Redesigning a Minibinder for an Enterococcus SIS Domain Protein

The surface covered by the binder was built mostly from helices of the target, an SIS domain-containing protein from Enterococcus mundtii. It mixed aromatic and aliphatic side chains with scattered charges, and the 81-residue minibinder met it with its first and third helices. All structures and outcomes here were computed, each effect coming from a comparison of predicted interfaces and none from measurement.

Target sequence: MENHIQTIENLKKKDFTDLCTMMANANRIFIYGSGDIQTLVSSYMKLLFVHNGLILYDFGAVSINKQFYQIIQPEDLVLLITLNGESPEVVKLAKQLKQRNIQTIGITKLRNSTVSKLCDETIFFLNPELQDQEDILTPFETTSTLFFVIEYFLLKYDAWQKQTNKSS

Starting binder, the first parent sequence: QRRRRSKSQSIKLFEALQSKARSMILLLKYYNVELAERLKRAFNRLAQAFKKNGGLSDEALEDYFAEQLEIIREFLEAADQ

The predicted pose of the binder on its target:
Amino acid sequence: MENHIQTIENLKKKDFTDLCTMMANANRIFIYGSGDIQTLVSSYMKLLFVHNGLILYDFGAVSINKQFYQIIQPEDLVLLITLNGESPEVVKLAKQLKQRNIQTIGITKLRNSTVSKLCDETIFFLNPELQDQEDILTPFETTSTLFFVIEYFLLKYDAWQKQTNKSS
Amino acid sequence: QRRRRSKSQSIKLFEALQSKARSMILLLKYYNVELAERLKRAFNRLAQAFKKNGGLSDEALEDYFAEQLEIIREFLEAADQ
């Protein structure tokens, strides 16, 4: 409960206009996350955003290969999902995309991380460091705010889209 | 027409959604009991479909997402007054 309240308070400080514009103007939108939770969030996002006319290409978390770099174009957008913002695979991809001037949105925990510094935009969820060795929060409670920020973003996109009269 | 999730991915996604629903219901009870009950009923329908089908279909997920998103939207609008 407190994690959701704190996440909402941080999200309210953010203007989602640039994020929504990036999503709407992208030629293609790709999602990458390296891990089980990140791949679940990617598939969740894909299902949610299709209803607003956005098709998200989920490459999964297995690996990034050279075929991806061959197909990516300057007008594409890449969403990067990482829990702590320091996953080596995600950091490597973020660096490569930045070198190619490909726009990125990071979805990661609220901290000053390498991915958050590299991405053009970042959506933060609160995942406070808990005494998991002594006081245990379940992994699902920790991931709940990650799923919530995806829903929050969709609701912001839906409202933005309606204000621009793109839903008709 | 859509690509299916594996059974392992379906179980993990259901467990994540269950944890999220539990947390959201507790939050909503503080602000609007009717929203909390709507979310509880919506999740119970998803859980029944999961049990019946042995997995999460895209149709069941889409129905749940639509209801959950509307509930969250109403909550956020009331909180912004």
């Amino acid at each position: 409960m407190e994690n959701h309240i704190q996440t909402i308070e941080n999200l309210k400080k953010k203007d989602f206009t640039d994020l929504c514009t990036m999503m709407a103007n992208a030629n293609r939108i790709f999602i990458y996350g390296s891990g089980d939770i990140q791949t679940l969030v990617s598939s969740y996002m894909k299902l949610l955003f299709v209803h607003n006319g956005l098709i998200l290409y989920d490459f999964g978390a297995v690996s990034i290969n050279k075929q991806f770099y061959q197909i990516i174009q300057p007008e594409d957008l890449v969403l990067l999902i990482t829990l702590n913002g320091e996953s080596p695979e995600v950091v490597k991809l973020a660096k490569q995309l930045k070198q190619r001037n490909i726009q990125t949105i990071g979805i990661t925990k609220l901290r000053n991380s390498t991915v958050s510094k590299l991405c053009d935009e970042t959506i933060f969820f609160l995942n406070p460091e808990l005494q998991d060795q002594e006081d245990i929060l379940t992994p699902f409670e920790t991931t709940s705010t990650l799923f919530f920020v995806i829903e929050y973003f969709l609701l912001k996109y839906d409202a933005w889209q309606k204000q621009t009269n793109k839903s008709s | 027409q859509r690509r299916r999730r594996s059974k392992s991915q379906s179980i993990k996604l259901f467990e994540a959604l269950q944890s999220k629903a539990r947390s959201m219901i507790l939050l909503l009870k503080y602000y609007n009991v009717e929203l909390a009950e709507r979310l509880k009923r919506a999740f119970n329908r998803l859980a029944q479909a999961f049990k019946k089908n042995g997995g999460l279909s895209d149709e069941a997920l889409e129905d749940y997402f639509a209801e959950q998103l509307e509930i969250i939207r109403e909550f956020l609008e009331a909180a912004d007054q």

Round 1 made the edit D80E. The binder's D80, in helix 3, had formed a salt bridge with target K12. The edit rendered the binder no more or less sticky in the prediction, and the parent sequence stayed. E80 gave up the bridge and only grazed target K156, suggesting that this ion pair contributed little.

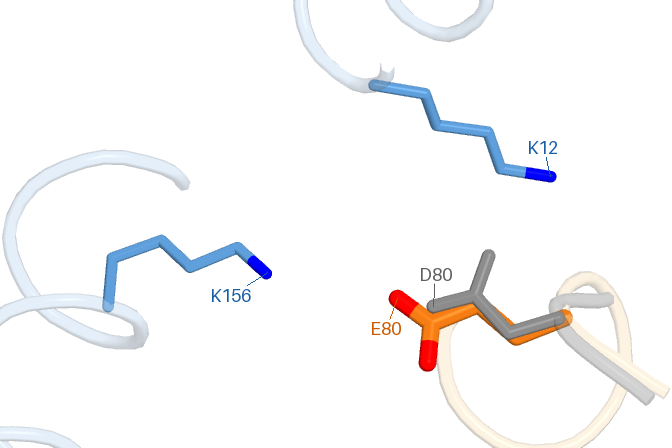
D80E beside target K12 and K156, with the old side chain gray, the new one orange and target residues blue. Only one of the repeated predictions is pictured each time, with dashes for its possible hydrogen bonds; the text goes by what most predictions agree on, which may be fewer bonds.

Round 2 combined L26N+F75Q+A79G. The binder's F75 had rested on target I8, while its L26 and A79 had brushed target M1 and K12, respectively. Together the changes decreased predicted affinity and were dropped. None of the new residues held a steady contact. Lost nonpolar surface was a plausible cause, as was glycine's tendency to loosen a helix, but no single edit could be blamed.

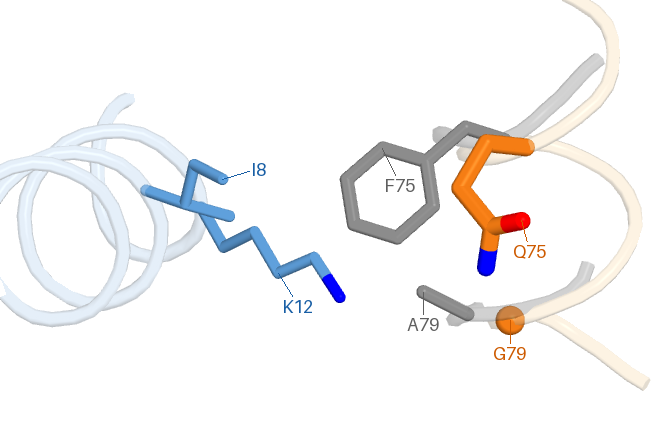
F75Q and A79G with target I8 and K12.

Round 3 tested F75V alone, again replacing the ring that lay against target I8. The computed verdict was unfavorable, and the edit was discarded. Valine, like glutamine before it, made no lasting contact, so the position appeared to need both reach and nonpolar bulk.

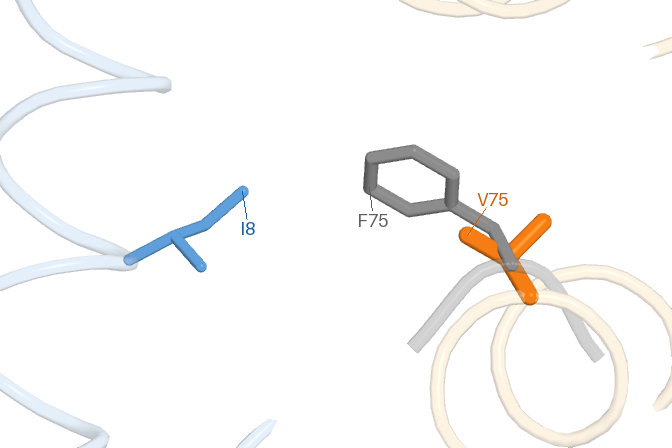
F75V with target I8.

Round 4 introduced Q68H+L69V+I72W in helix 3. The binder's Q68 had hydrogen-bonded to target Y44 and E151, its L69 had packed against E151, L154 and L155, and its I72 against E151 and L155. Predicted affinity declined sharply, and the parent sequence was retained. The binder could no longer be placed reliably, leaving no contacts to interpret. Shortening one side chain while greatly enlarging another may have spoiled the fit.

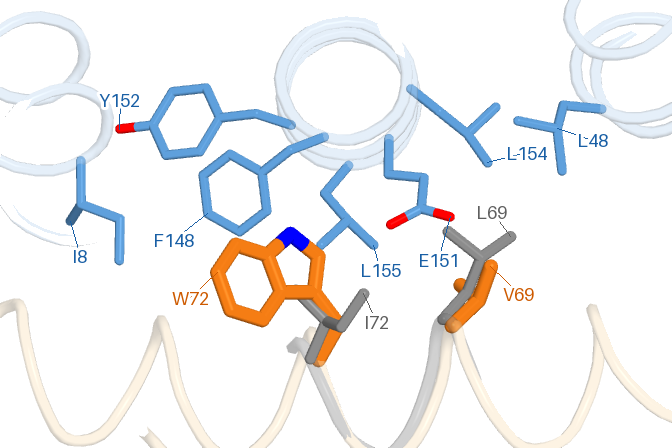
I72W and L69V among target I8, L48, F148, E151, Y152, L154 and L155.

Round 5 made the edit K20M in helix 1. The binder's lysine had lain along target S144, F147, F148 and E151, forming a salt bridge with the last. The variant showed poorer predicted binding and was set aside. Methionine touched only F147. The position probably needed a polar group to engage E151 as well as a body that could lie against the rings.

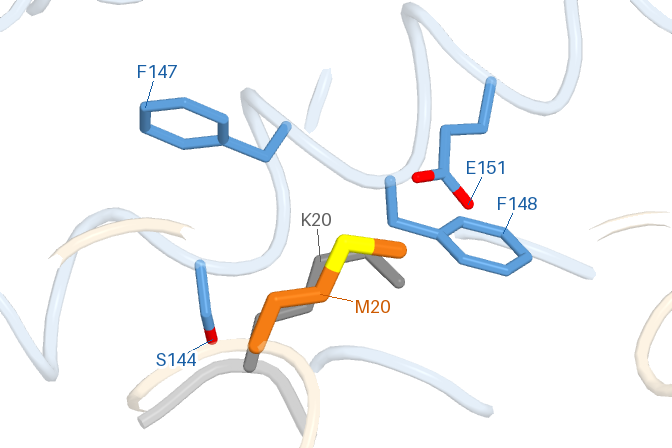
K20M with target S144, F147, F148 and E151.

Round 6 combined S23D+R73L+D80N. The binder's S23 had lightly touched target H4 and S144, its R73 had leaned on L155, and its D80 had paired with K12. The set weakened modelled affinity and was not kept. D23 packed against H4 and hydrogen-bonded to S144, but L73 and N80 only skimmed their partners. The new bond evidently did not offset the costs, which could not be divided among the edits.

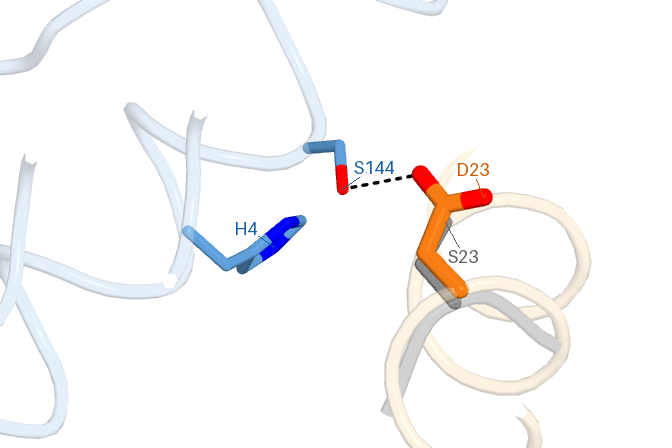
S23D with target H4 and S144.

Round 7 tried M24V+Q68R+D80Y. The binder's M24 had packed against target H4 and F148, its Q68 had bonded to Y44 and E151, and its D80 to K12. These edits rendered the binder less sticky in the prediction and were abandoned. R68 formed a salt bridge with E151 and Y80 settled on I8 and K12, but V24 lost F148 and scarcely reached H4. Those lost contacts, or the missing bond to Y44, may have outweighed the gains.

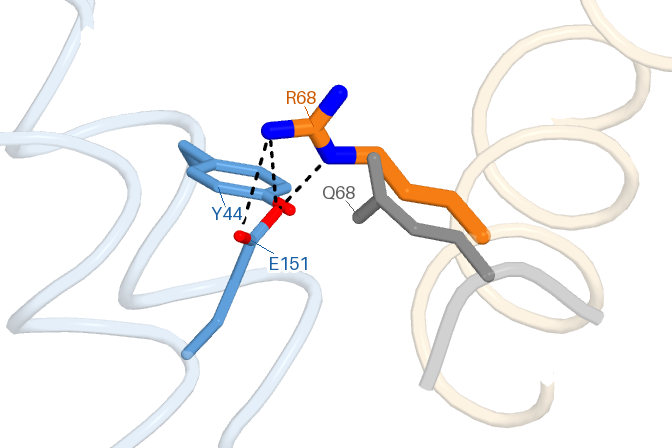
Q68R with target Y44 and E151.

Round 8 made the edit E15F in helix 1, where the binder's glutamate had rested on target F140. The change did not appreciably alter predicted affinity, so the parent sequence stood. The new ring lay on the same residue, while binder S19 lost its hydrogen bond to the backbone of target E141. Aromatic character here seemed to offer no net advantage.

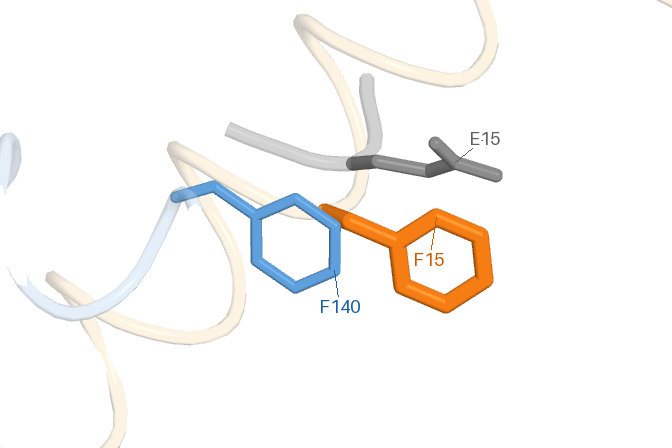
E15F with target F140.

Round 9 evaluated Q9F, replacing a helix 1 glutamine that had just reached target L40. The computed call was neutral, and the edit was not adopted. F9 packed against target L40 and S43, while binder E62 lost contact with target H51. Extra packing toward the end of the interface apparently did not guarantee a gain.

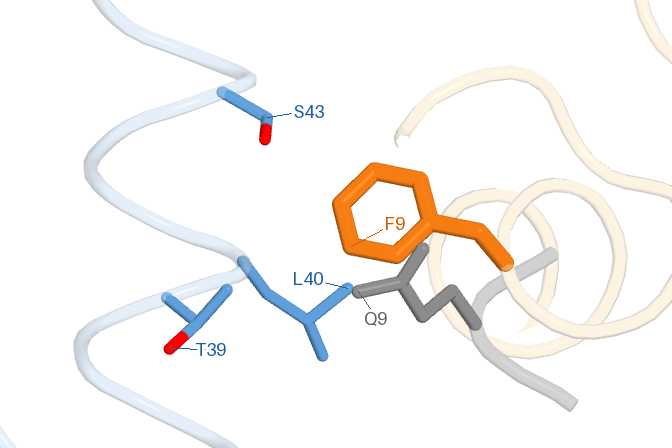
Q9F with target T39, L40 and S43.

Round 10 isolated position 69 with L69Q. The binder's leucine had nestled against target E151, L154 and L155. Predicted affinity declined, and the leucine stayed. Glutamine kept only the L155 contact, probably because a polar amide was a poor substitute for a branched hydrocarbon beside the target's leucines.

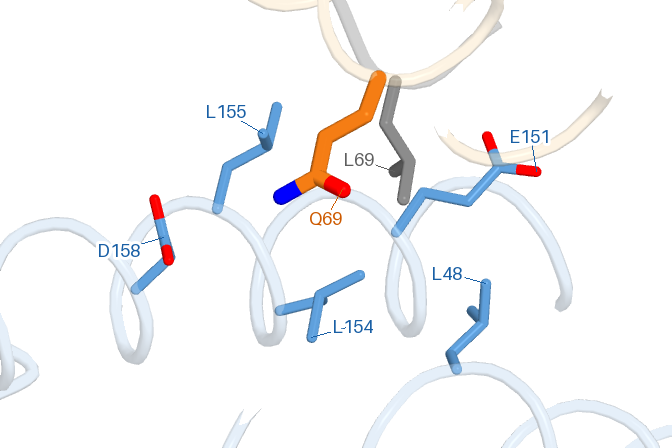
L69Q with target L48, E151, L154, L155 and D158.

Round 11 combined E62R+F65D+L69A. The binder's E62 had touched target H51, its F65 had covered Y44, L47 and L48, and its L69 had met E151, L154 and L155. The variant showed far poorer predicted binding and was rejected. No dependable bound arrangement emerged. Placing a charge on a hydrophobic patch while trimming the nearby leucine was a likely cause, although the charge reversal at 62 could also have contributed.

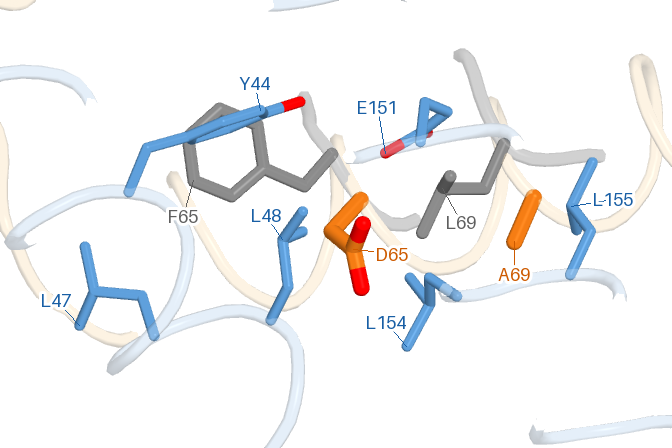
F65D and L69A with target Y44, L47, L48, E151, L154 and L155.

Round 12 made the single edit F65I, replacing the binder's ring over target Y44, L47 and L48. It greatly improved predicted affinity, and the variant became the parent sequence. Isoleucine touched the same residues, and binder E62 let go of target H51, so the contacts did not explain the gain. A compact, branched side chain may simply have fitted the patch better than a broad ring.

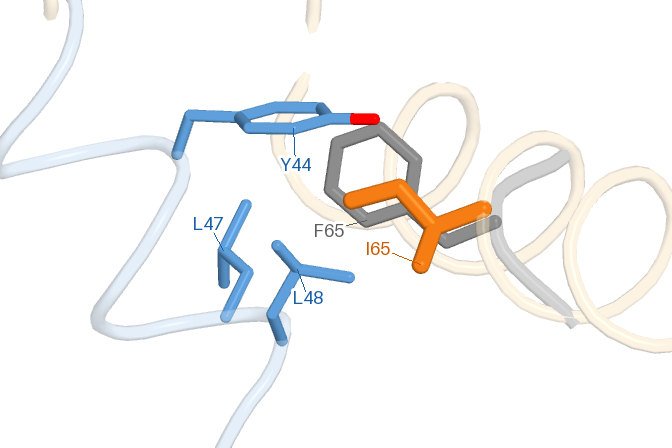
F65I with target Y44, L47 and L48.

Round 13 applied L27V to this new parent sequence. The binder's L27, in helix 1, had packed against target M1 and I5. The edit left the binder about as sticky as before in the prediction and was not carried forward. Valine kept both contacts, suggesting that this site could accept a smaller hydrophobic residue.

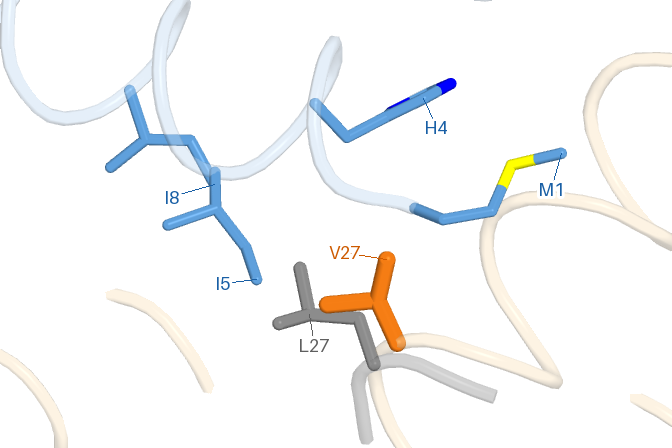
L27V with target M1, H4, I5 and I8.

Round 14 made the same substitution elsewhere in helix 1, L13V. The binder's L13 had only brushed target L40 and F147. The change decreased predicted affinity steeply, and the leucine was retained. V13 actually packed against L40, while binder L17 lost target Y44. These shifts hardly accounted for so large a drop; valine, which favors helices less than leucine does, may have disturbed how helix 1 sat.

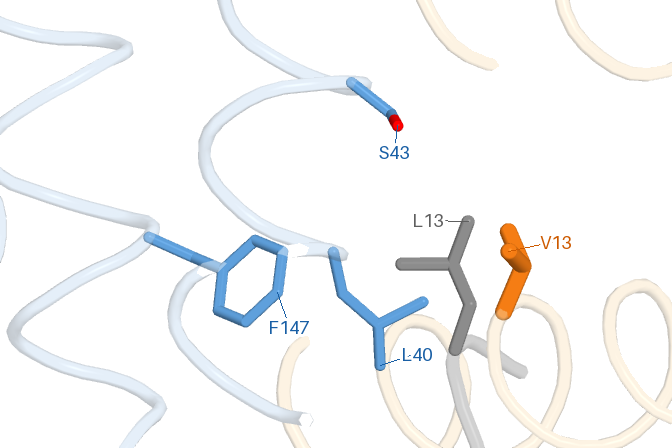
L13V with target L40, S43 and F147.

Round 15 evaluated S19F+K20H+I72L. In the parent sequence, S19 had touched target F140 and hydrogen-bonded to the backbone of F140 and E141. The binder's K20 had lain along S144, F147, F148 and E151, pairing with that glutamate, and its I72 had rested on L155. The computed call was favorable, and all three edits were kept. F19 spread across target F140, E141 and S144. H20 preserved the lysine's packing and hydrogen-bonded to S144 and E151, providing polar contacts that methionine could not. L72 reached F148 and E151 as well as L155. Broader packing with E151 still engaged was a plausible explanation, but no edit could be credited individually.

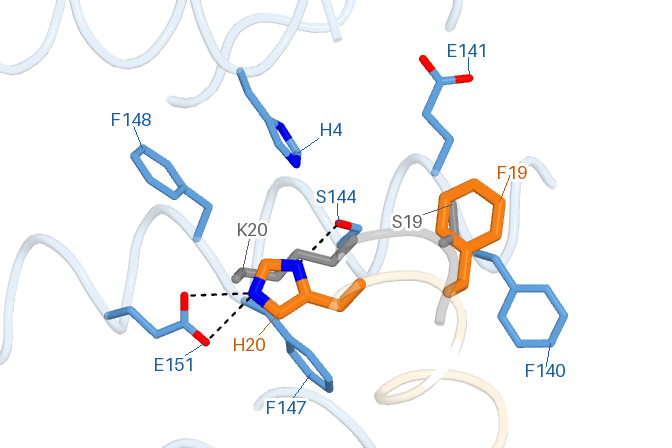
K20H and S19F with target H4, F140, E141, S144, F147, F148 and E151.

The best design overall therefore carried S19F+K20H+F65I+I72L. It had a confidently modelled interface and was predicted to bind far better than the starting binder.

Final sequence: QRRRRSKSQSIKLFEALQFHARSMILLLKYYNVELAERLKRAFNRLAQAFKKNGGLSDEALEDYIAEQLEILREFLEAADQ

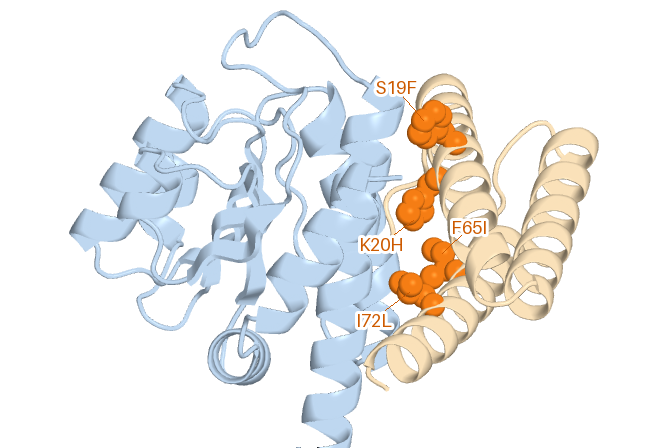
The whole final complex, with the target pale blue, the binder pale orange and side chains that differ from the start as orange spheres.

For this target, the predictions favored a hydrophobic face on binder helix 3. Isoleucine suited position 65, over target Y44 and L47, and leucine suited position 69, against target L48, E151 and L154. Position 75 did better with phenylalanine than with valine. On helix 1, the predictions favored leucine at 13 and a residue at 20 that could both pack on target F147 and F148 and bond to E151, which binder Q68 also engaged. H20 was favored as part of a set, along with F19 over target F140 and L72 against target F148 and L155.

Binder positions 9, 15, 27 and 80 tolerated the single edits tried without predicted benefit. The predictions argued against valine at 13 or 75, methionine at 20 and glutamine at 69. They also disfavored combinations that shrank residue 69 while placing aspartate at 65 or tryptophan at 72.